Nanobody variants against an LHH domain-containing protein

The target was an LHH domain-containing protein from the Terrabacteria group.

Target sequence: MGTGEHGGFGYTSGSGKTKIFTRVWYEGTVTVGGEVRDVSRRVYQRNDIDFGYYDSKTKRTNLQRMMDGDAPIGNDGKPVQLHHILQQESGPMAEVREVTHREYKRTLHGLVGRGNSFRNNPDLVKQYNNFRSAYWKWRAQQHLKKGK

Starting nanobody, numbered sequentially rather than by an antibody scheme: QVQLVESGGGLVQPGGSLRLSCAASGFTFDDYSMNWVRQPPGKGLEWVSDIMEDPDDATYADSVEGRFTIIRDNDKKMVYLQMTSLKTEDTAVYYCARGIEVIYYNGDPDGGYYEGQGTQVTVSS

Predicted structure:
Amino acid sequence: MGTGEHGGFGYTSGSGKTKIFTRVWYEGTVTVGGEVRDVSRRVYQRNDIDFGYYDSKTKRTNLQRMMDGDAPIGNDGKPVQLHHILQQESGPMAEVREVTHREYKRTLHGLVGRGNSFRNNPDLVKQYNNFRSAYWKWRAQQHLKKGK
Amino acid sequence: QVQLVESGGGLVQPGGSLRLSCAASGFTFDDYSMNWVRQPPGKGLEWVSDIMEDPDDATYADSVEGRFTIIRDNDKKMVYLQMTSLKTEDTAVYYCARGIEVIYYNGDPDGGYYEGQGTQVTVSS
């Protein structure tokens, strides 16, 4: 719980290690250009999101940010990133810190040919952006359903 | 250096079975999720299955659920994909891929995603 800086740990495993991710299935659709698309996917959620953290810059808690479709502020003071693990839209996602996201360069490059990145396809970029906003809202709602 | 070496592919008839193997080295295998992905001829990469650091915590793509089983052996640093009831649609190069670091000590998880050279599975009469 808290205001201010949150320590960067997940819950502890039996060997003193920290489990930072919980795997969930997001189920949902978005509309792109009048077409309804299934954006359901696996998300590896961080266990260390502080929903009560107050971001003085935007004057919102992380929960409020997420209810607006914005990413929560992570323990590095930056918005949490959604990383495409396989570099494919609509592929599995991981919630990562910004600094870690910048280090995720070595992946499947030999399998995803140059120019095949979804980032070069405006249609898929729109799909991803719509998913991202809906996802953060959904995660906030799941948190509220658990009652704290 | 992270290395993943797949093996066990081959030619099988529809309805047949194969077991793919993946030998991992160069990283703390026990702390990572592991994946199988595949690339059918002329198509993009398709996720098949993942397994968390807990060997009992696995999931599957709808197209393979009930037919494929992912297995990890943390002592041997191995991942397997037991495939049964194979279909022609399963024809692909199969890759073992290191996923995300799920467990870490007091630092950022390593999120680098690595794959091996692949092993060919061909399902044909």

All structures and all shifts in binding were computed, and none was measured.

The first mutant, D57T, underperformed the starting design in silico. Binder D57 had made a salt bridge and a backbone hydrogen bond with target R23, and with threonine the complex could not be modelled reliably. Losing the charge beside that arginine was the likely cause.

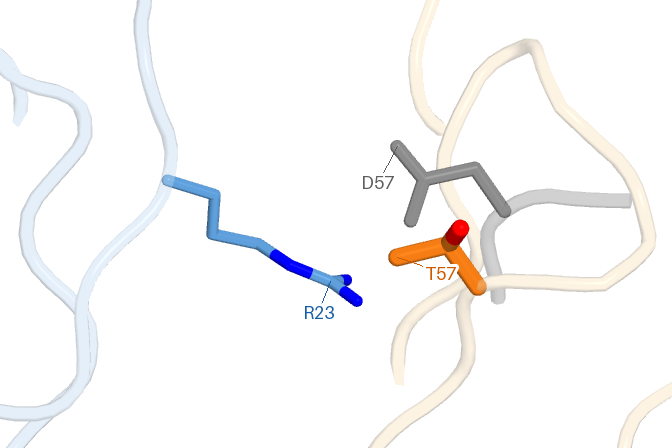
Binder substitution D57T beside target R23, with the old side chain gray, the new one orange and target residues blue. Here and below, any dashes link polar atoms that lie close in one sampled model; the text follows the consensus of the predictions, so the two can differ.

D50V with M52E was superior by the score and became the best design so far. Binder D50 had formed a salt bridge with target R23 and a hydrogen bond with target Y44, whereas valine only grazed the tyrosine. Binder E52 kept methionine's packing against both residues, took over both polar contacts and added a salt bridge to target R42. Moving the acid plausibly let it serve both arginines, although neither substitution was tested alone here.

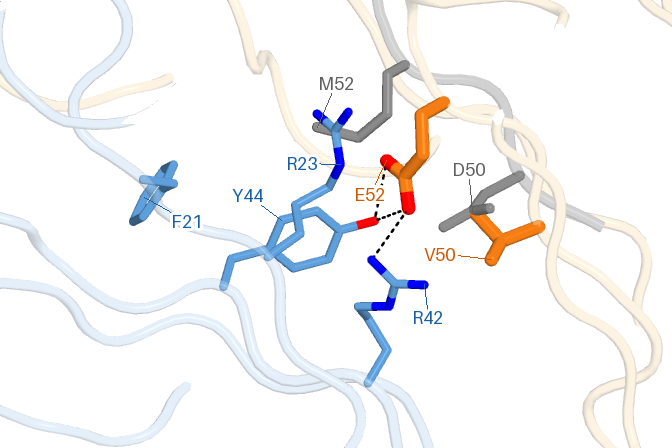
M52E and D50V with target F21, R23, R42 and Y44.

Adding E53R gave a mutant inferior by the score. Binder E53 had paired with target K19 and R23, and no dependable pose emerged after the charge reversal. An arginine would probably be repelled by these basic neighbours.

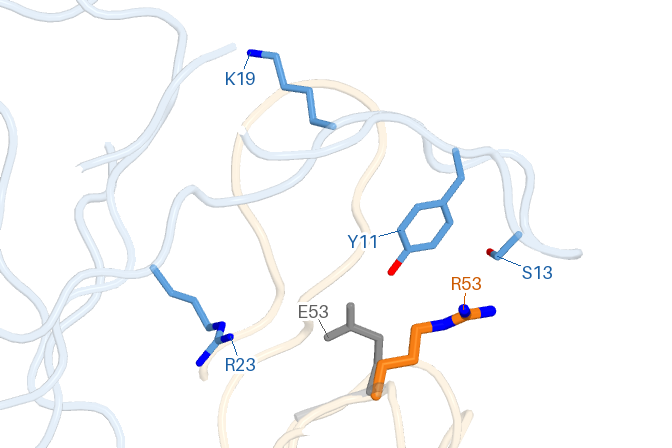
E53R with target Y11, S13, K19 and R23.

E52R with D108T underperformed by a wide margin in silico. Binder E52 had bridged target R23 and R42, while binder D108 had formed salt bridges with target R46 and R97 and a hydrogen bond with target T100. The mutant could not be placed with confidence. It had lost an acid at each of two basic patches, so either substitution could have been responsible.

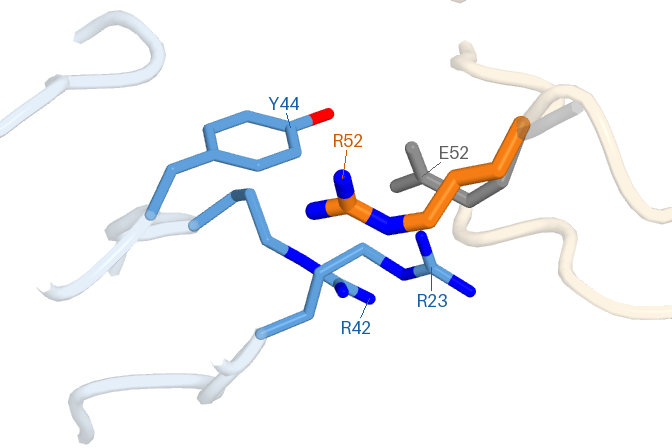
E52R, laid onto the earlier design's pose, with target R23, R42 and Y44.

G111L outperformed the best design so far in silico and was carried forward. The binder's glycine had offered only a backbone hydrogen bond to target Y104, whereas leucine lay against target V96, T100 and Y104. Binder Y113 also gained contact with that tyrosine, while binder P109 lost a backbone hydrogen bond to it. Covering this largely nonpolar patch appeared to be worth more than the lost bonds.

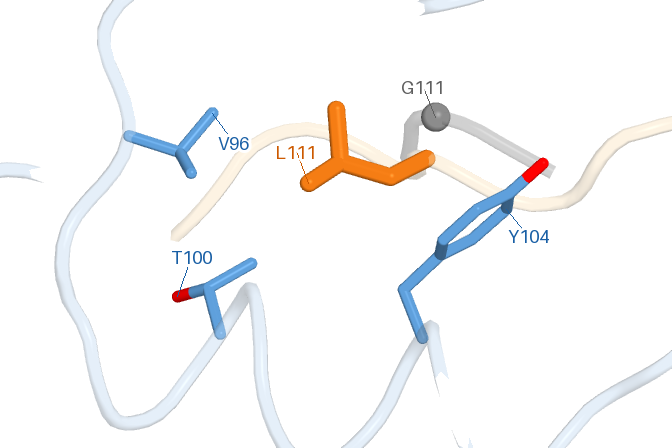
G111L with target V96, T100 and Y104.

The mutant carrying S33V and E52M was far inferior by the score. Binder M52 still touched target Y44 but lacked glutamate's hydrogen bond to it and salt bridge to target R42. The nanobody shifted, bringing both new side chains against target I85. With valine already at binder position 50, neither 50 nor 52 supplied an acid, which may have loosened the pose.

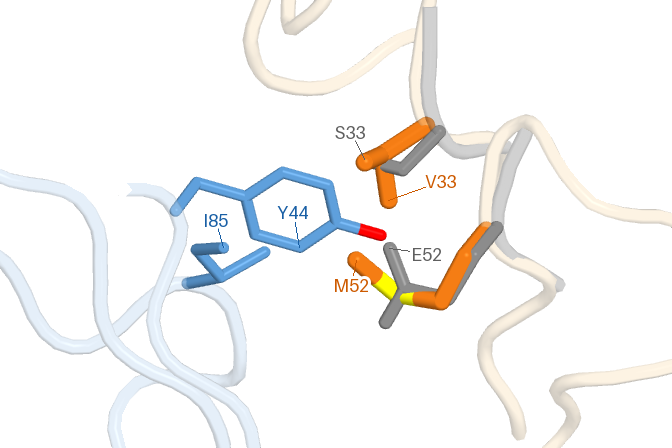
E52M and S33V with target Y44 and I85, the old binder laid onto the new pose.

Next, Y104T in the binder proved superior by the score and joined the best design so far. Like tyrosine, threonine made a backbone-to-backbone hydrogen bond with target T18 and rested against target I20, so neither contact required the ring. Elsewhere, binder I100 reached target A94, while binder L45, D108 and Y113 lost some packing. These contacts did not clearly explain the gain.

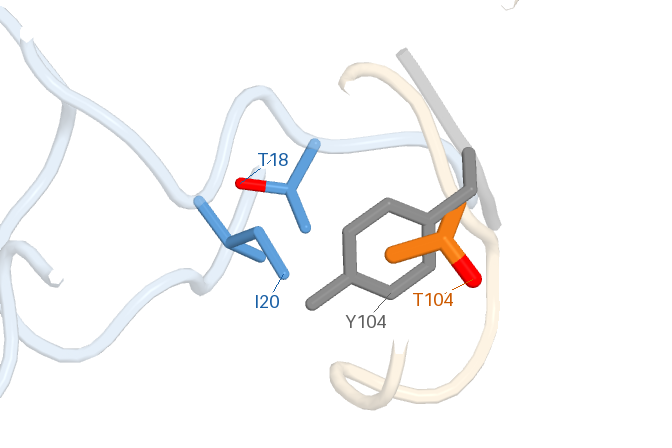
Y104T with target T18 and I20.

V50D, which restored the starting aspartate, underperformed in silico. Where valine had only brushed target Y44, aspartate formed a salt bridge with target R42, and binder I100 lost its contact with target A94. Binder E52 already engaged the same arginine, so a second acid nearby may have cost more in repulsion and desolvation than it returned.

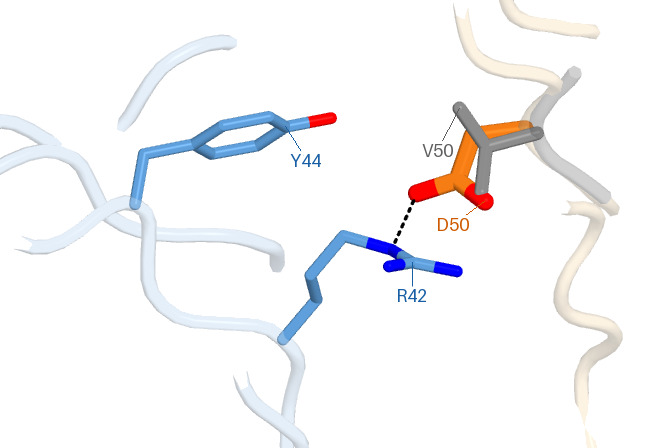
V50D with target R42 and Y44.

Combining S33V with T104S gave an inferior design by the score. Binder V33 sat more fully against target Y44 than serine had, and binder S104 preserved threonine's contacts with target T18 and I20. However, binder N35, T59 and I100 lost their respective contacts with target L86, W25 and A94. Those losses may have mattered, but could not be assigned to either substitution.

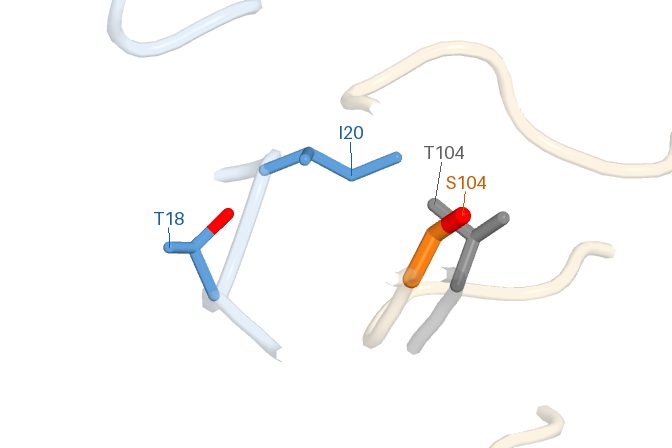
T104S with target T18 and I20.

E52M with T104S underperformed heavily in silico. No trustworthy pose was obtained, so the new contacts were unknown. Methionine could not reproduce the salt bridges from binder E52 to target R23 and R42, and the absence of an acid at both 50 and 52 was again the likeliest explanation.

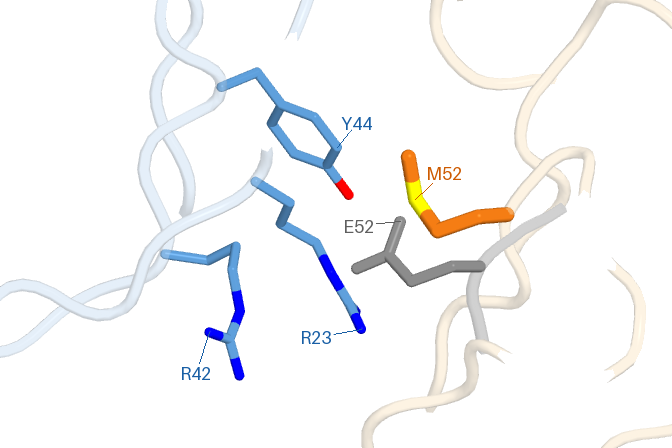
E52M with target R23, R42 and Y44.

V102S with P109Y was inferior to the best design so far by the score. Binder V102 had nestled against target F21 and Y44, whereas serine only skimmed target residues 18 to 21 and R23. At binder position 109, tyrosine kept proline's contact with target I20, exchanged target F21 for V96 and T100, and hydrogen-bonded to target R46. Reduced nonpolar cover of F21, common to both substitutions, may have outweighed the additions.

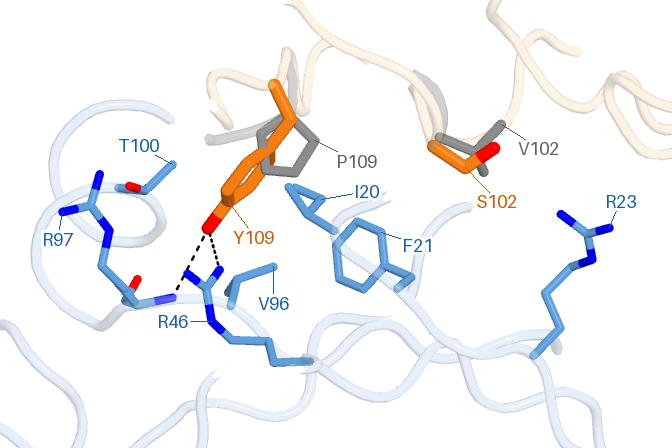
P109Y and V102S with target I20, F21, R23, R46, V96, R97 and T100.

The pair V50I and Y113M also underperformed in silico. Isoleucine, like valine, made only glancing contact with target Y44. Binder Y113 had leaned on target L86 and V112, while methionine met target L86 and L111 and made a backbone hydrogen bond to target T107. Binder I100 lost its contact with target A94, but no clear cause stood out.

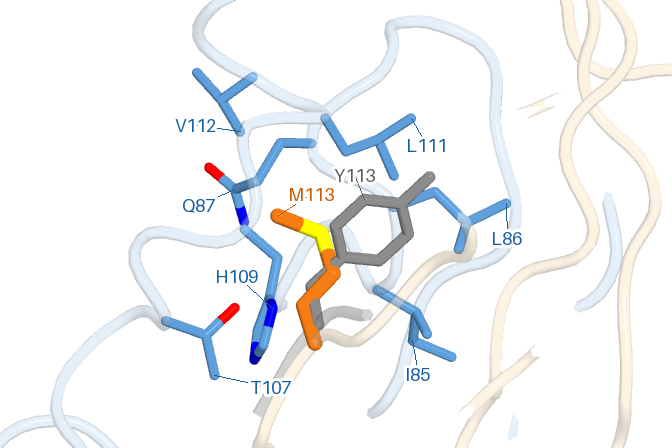
Y113M with target I85, L86, Q87, T107, H109, L111 and V112.

Together, S33V, V50D and T104S were far inferior by the score. Binder V33 settled against target Y44, and binder S104 kept threonine's contacts. Binder D50 gained a salt bridge to target R23 and a hydrogen bond to Y44, but binder E52 lost its bridge to target R42. This fitted the idea that the two acids interfered with each other, without isolating it.

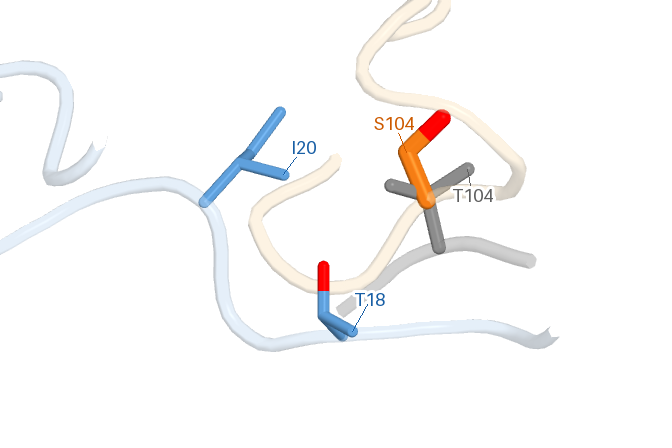
T104S beside target T18 and I20.

With S33V, E52M and T104S, the nanobody greatly underperformed in silico. Binder M52 lay against target Y44 and P92, without glutamate's salt bridges. The pose moved: binder V33 grazed target I85, the backbone bond from binder position 104 slipped from target T18 to I20, and binder E53 parted from target K19. Once more, a missing acid at 50 and 52 was a plausible cause.

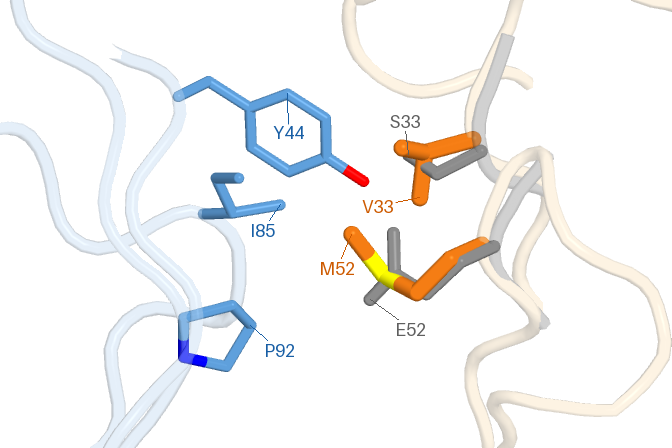
E52M and S33V with target Y44, I85 and P92, the old binder laid onto the new pose.

The combination of S33V, V50D and E52M outperformed the best design so far in silico and replaced it. Binder D50 now bridged target R23 and R42 and hydrogen-bonded to target Y44, as E52 had done. Binder M52 covered R23 and Y44, and binder V33 also pressed against Y44. Binder W47 gained contact with R42, and binder D57 and T59 with R23. A single acid with nonpolar neighbours seemed to suit this patch. Since D50 with M52 had earlier trailed V50 with E52, V33 may have tipped the balance, although positions 104 and 111 had also changed in between.

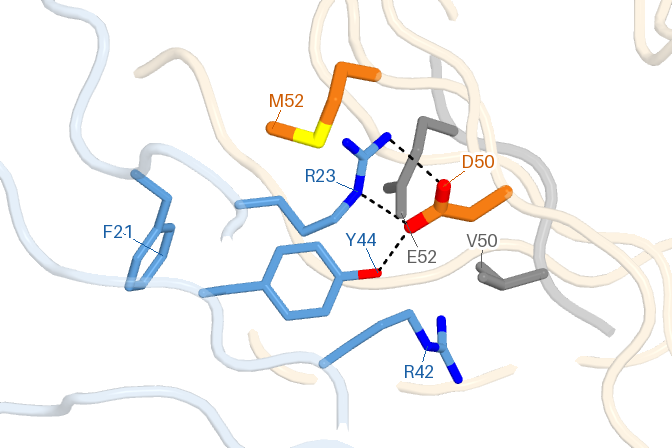
E52M and V50D with target F21, R23, R42 and Y44.

Y105V was about level by the score and was not kept. The binder's tyrosine had stretched along target S15, G16 and K17, while valine scarcely reached the last two. The ring's contact with this loop apparently added little to predicted binding.

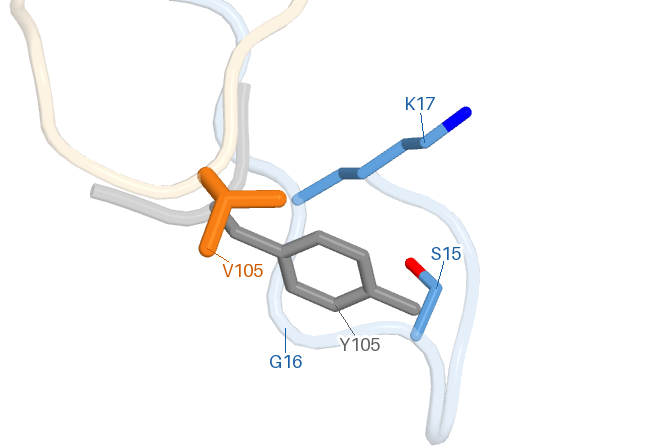
Y105V with target S15, G16 and K17.

The best design overall differed from the start by S33V, Y104T and G111L, with positions 50 and 52 back at their starting residues. It was far superior to the start by the score, and its interface was predicted with confidence.

Final sequence: QVQLVESGGGLVQPGGSLRLSCAASGFTFDDYVMNWVRQPPGKGLEWVSDIMEDPDDATYADSVEGRFTIIRDNDKKMVYLQMTSLKTEDTAVYYCARGIEVITYNGDPDLGYYEGQGTQVTVSS

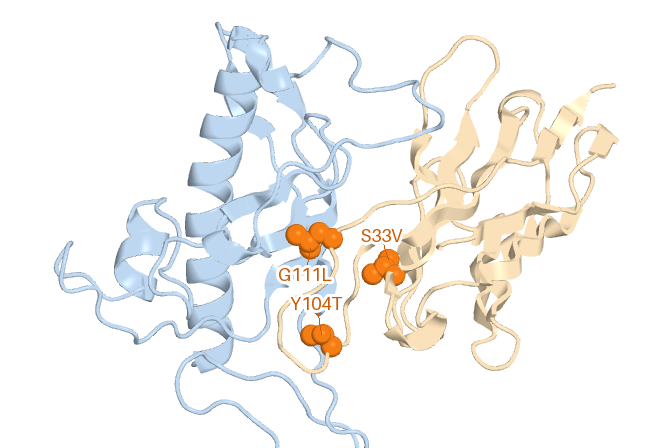
The whole final complex, with the target pale blue, the binder pale orange and the side chains that differ from the start as orange spheres.

Above all, the predictions favored exactly one acid at binder position 50 or 52, facing target R23, R42 and Y44. The preferred arrangement was D50 with nonpolar M52 and V33, and every other mutant containing V33 underperformed. They also favored keeping the binder's acids E53 and D57, near target K19 and R23 respectively. In the binder's long loop, they preferred leucine at 111 against target V96 and Y104, and threonine at 104, where the backbone paired with target T18. Nonpolar V102 and P109 over target F21, and Y113 on target L86, looked worth keeping in the binder, though they were changed only in combinations, while position 105 tolerated a smaller side chain. The designs to avoid, by these predictions, had acids at both 50 and 52, an acid at neither, or an arginine at 52 or 53 facing the target's basic patch.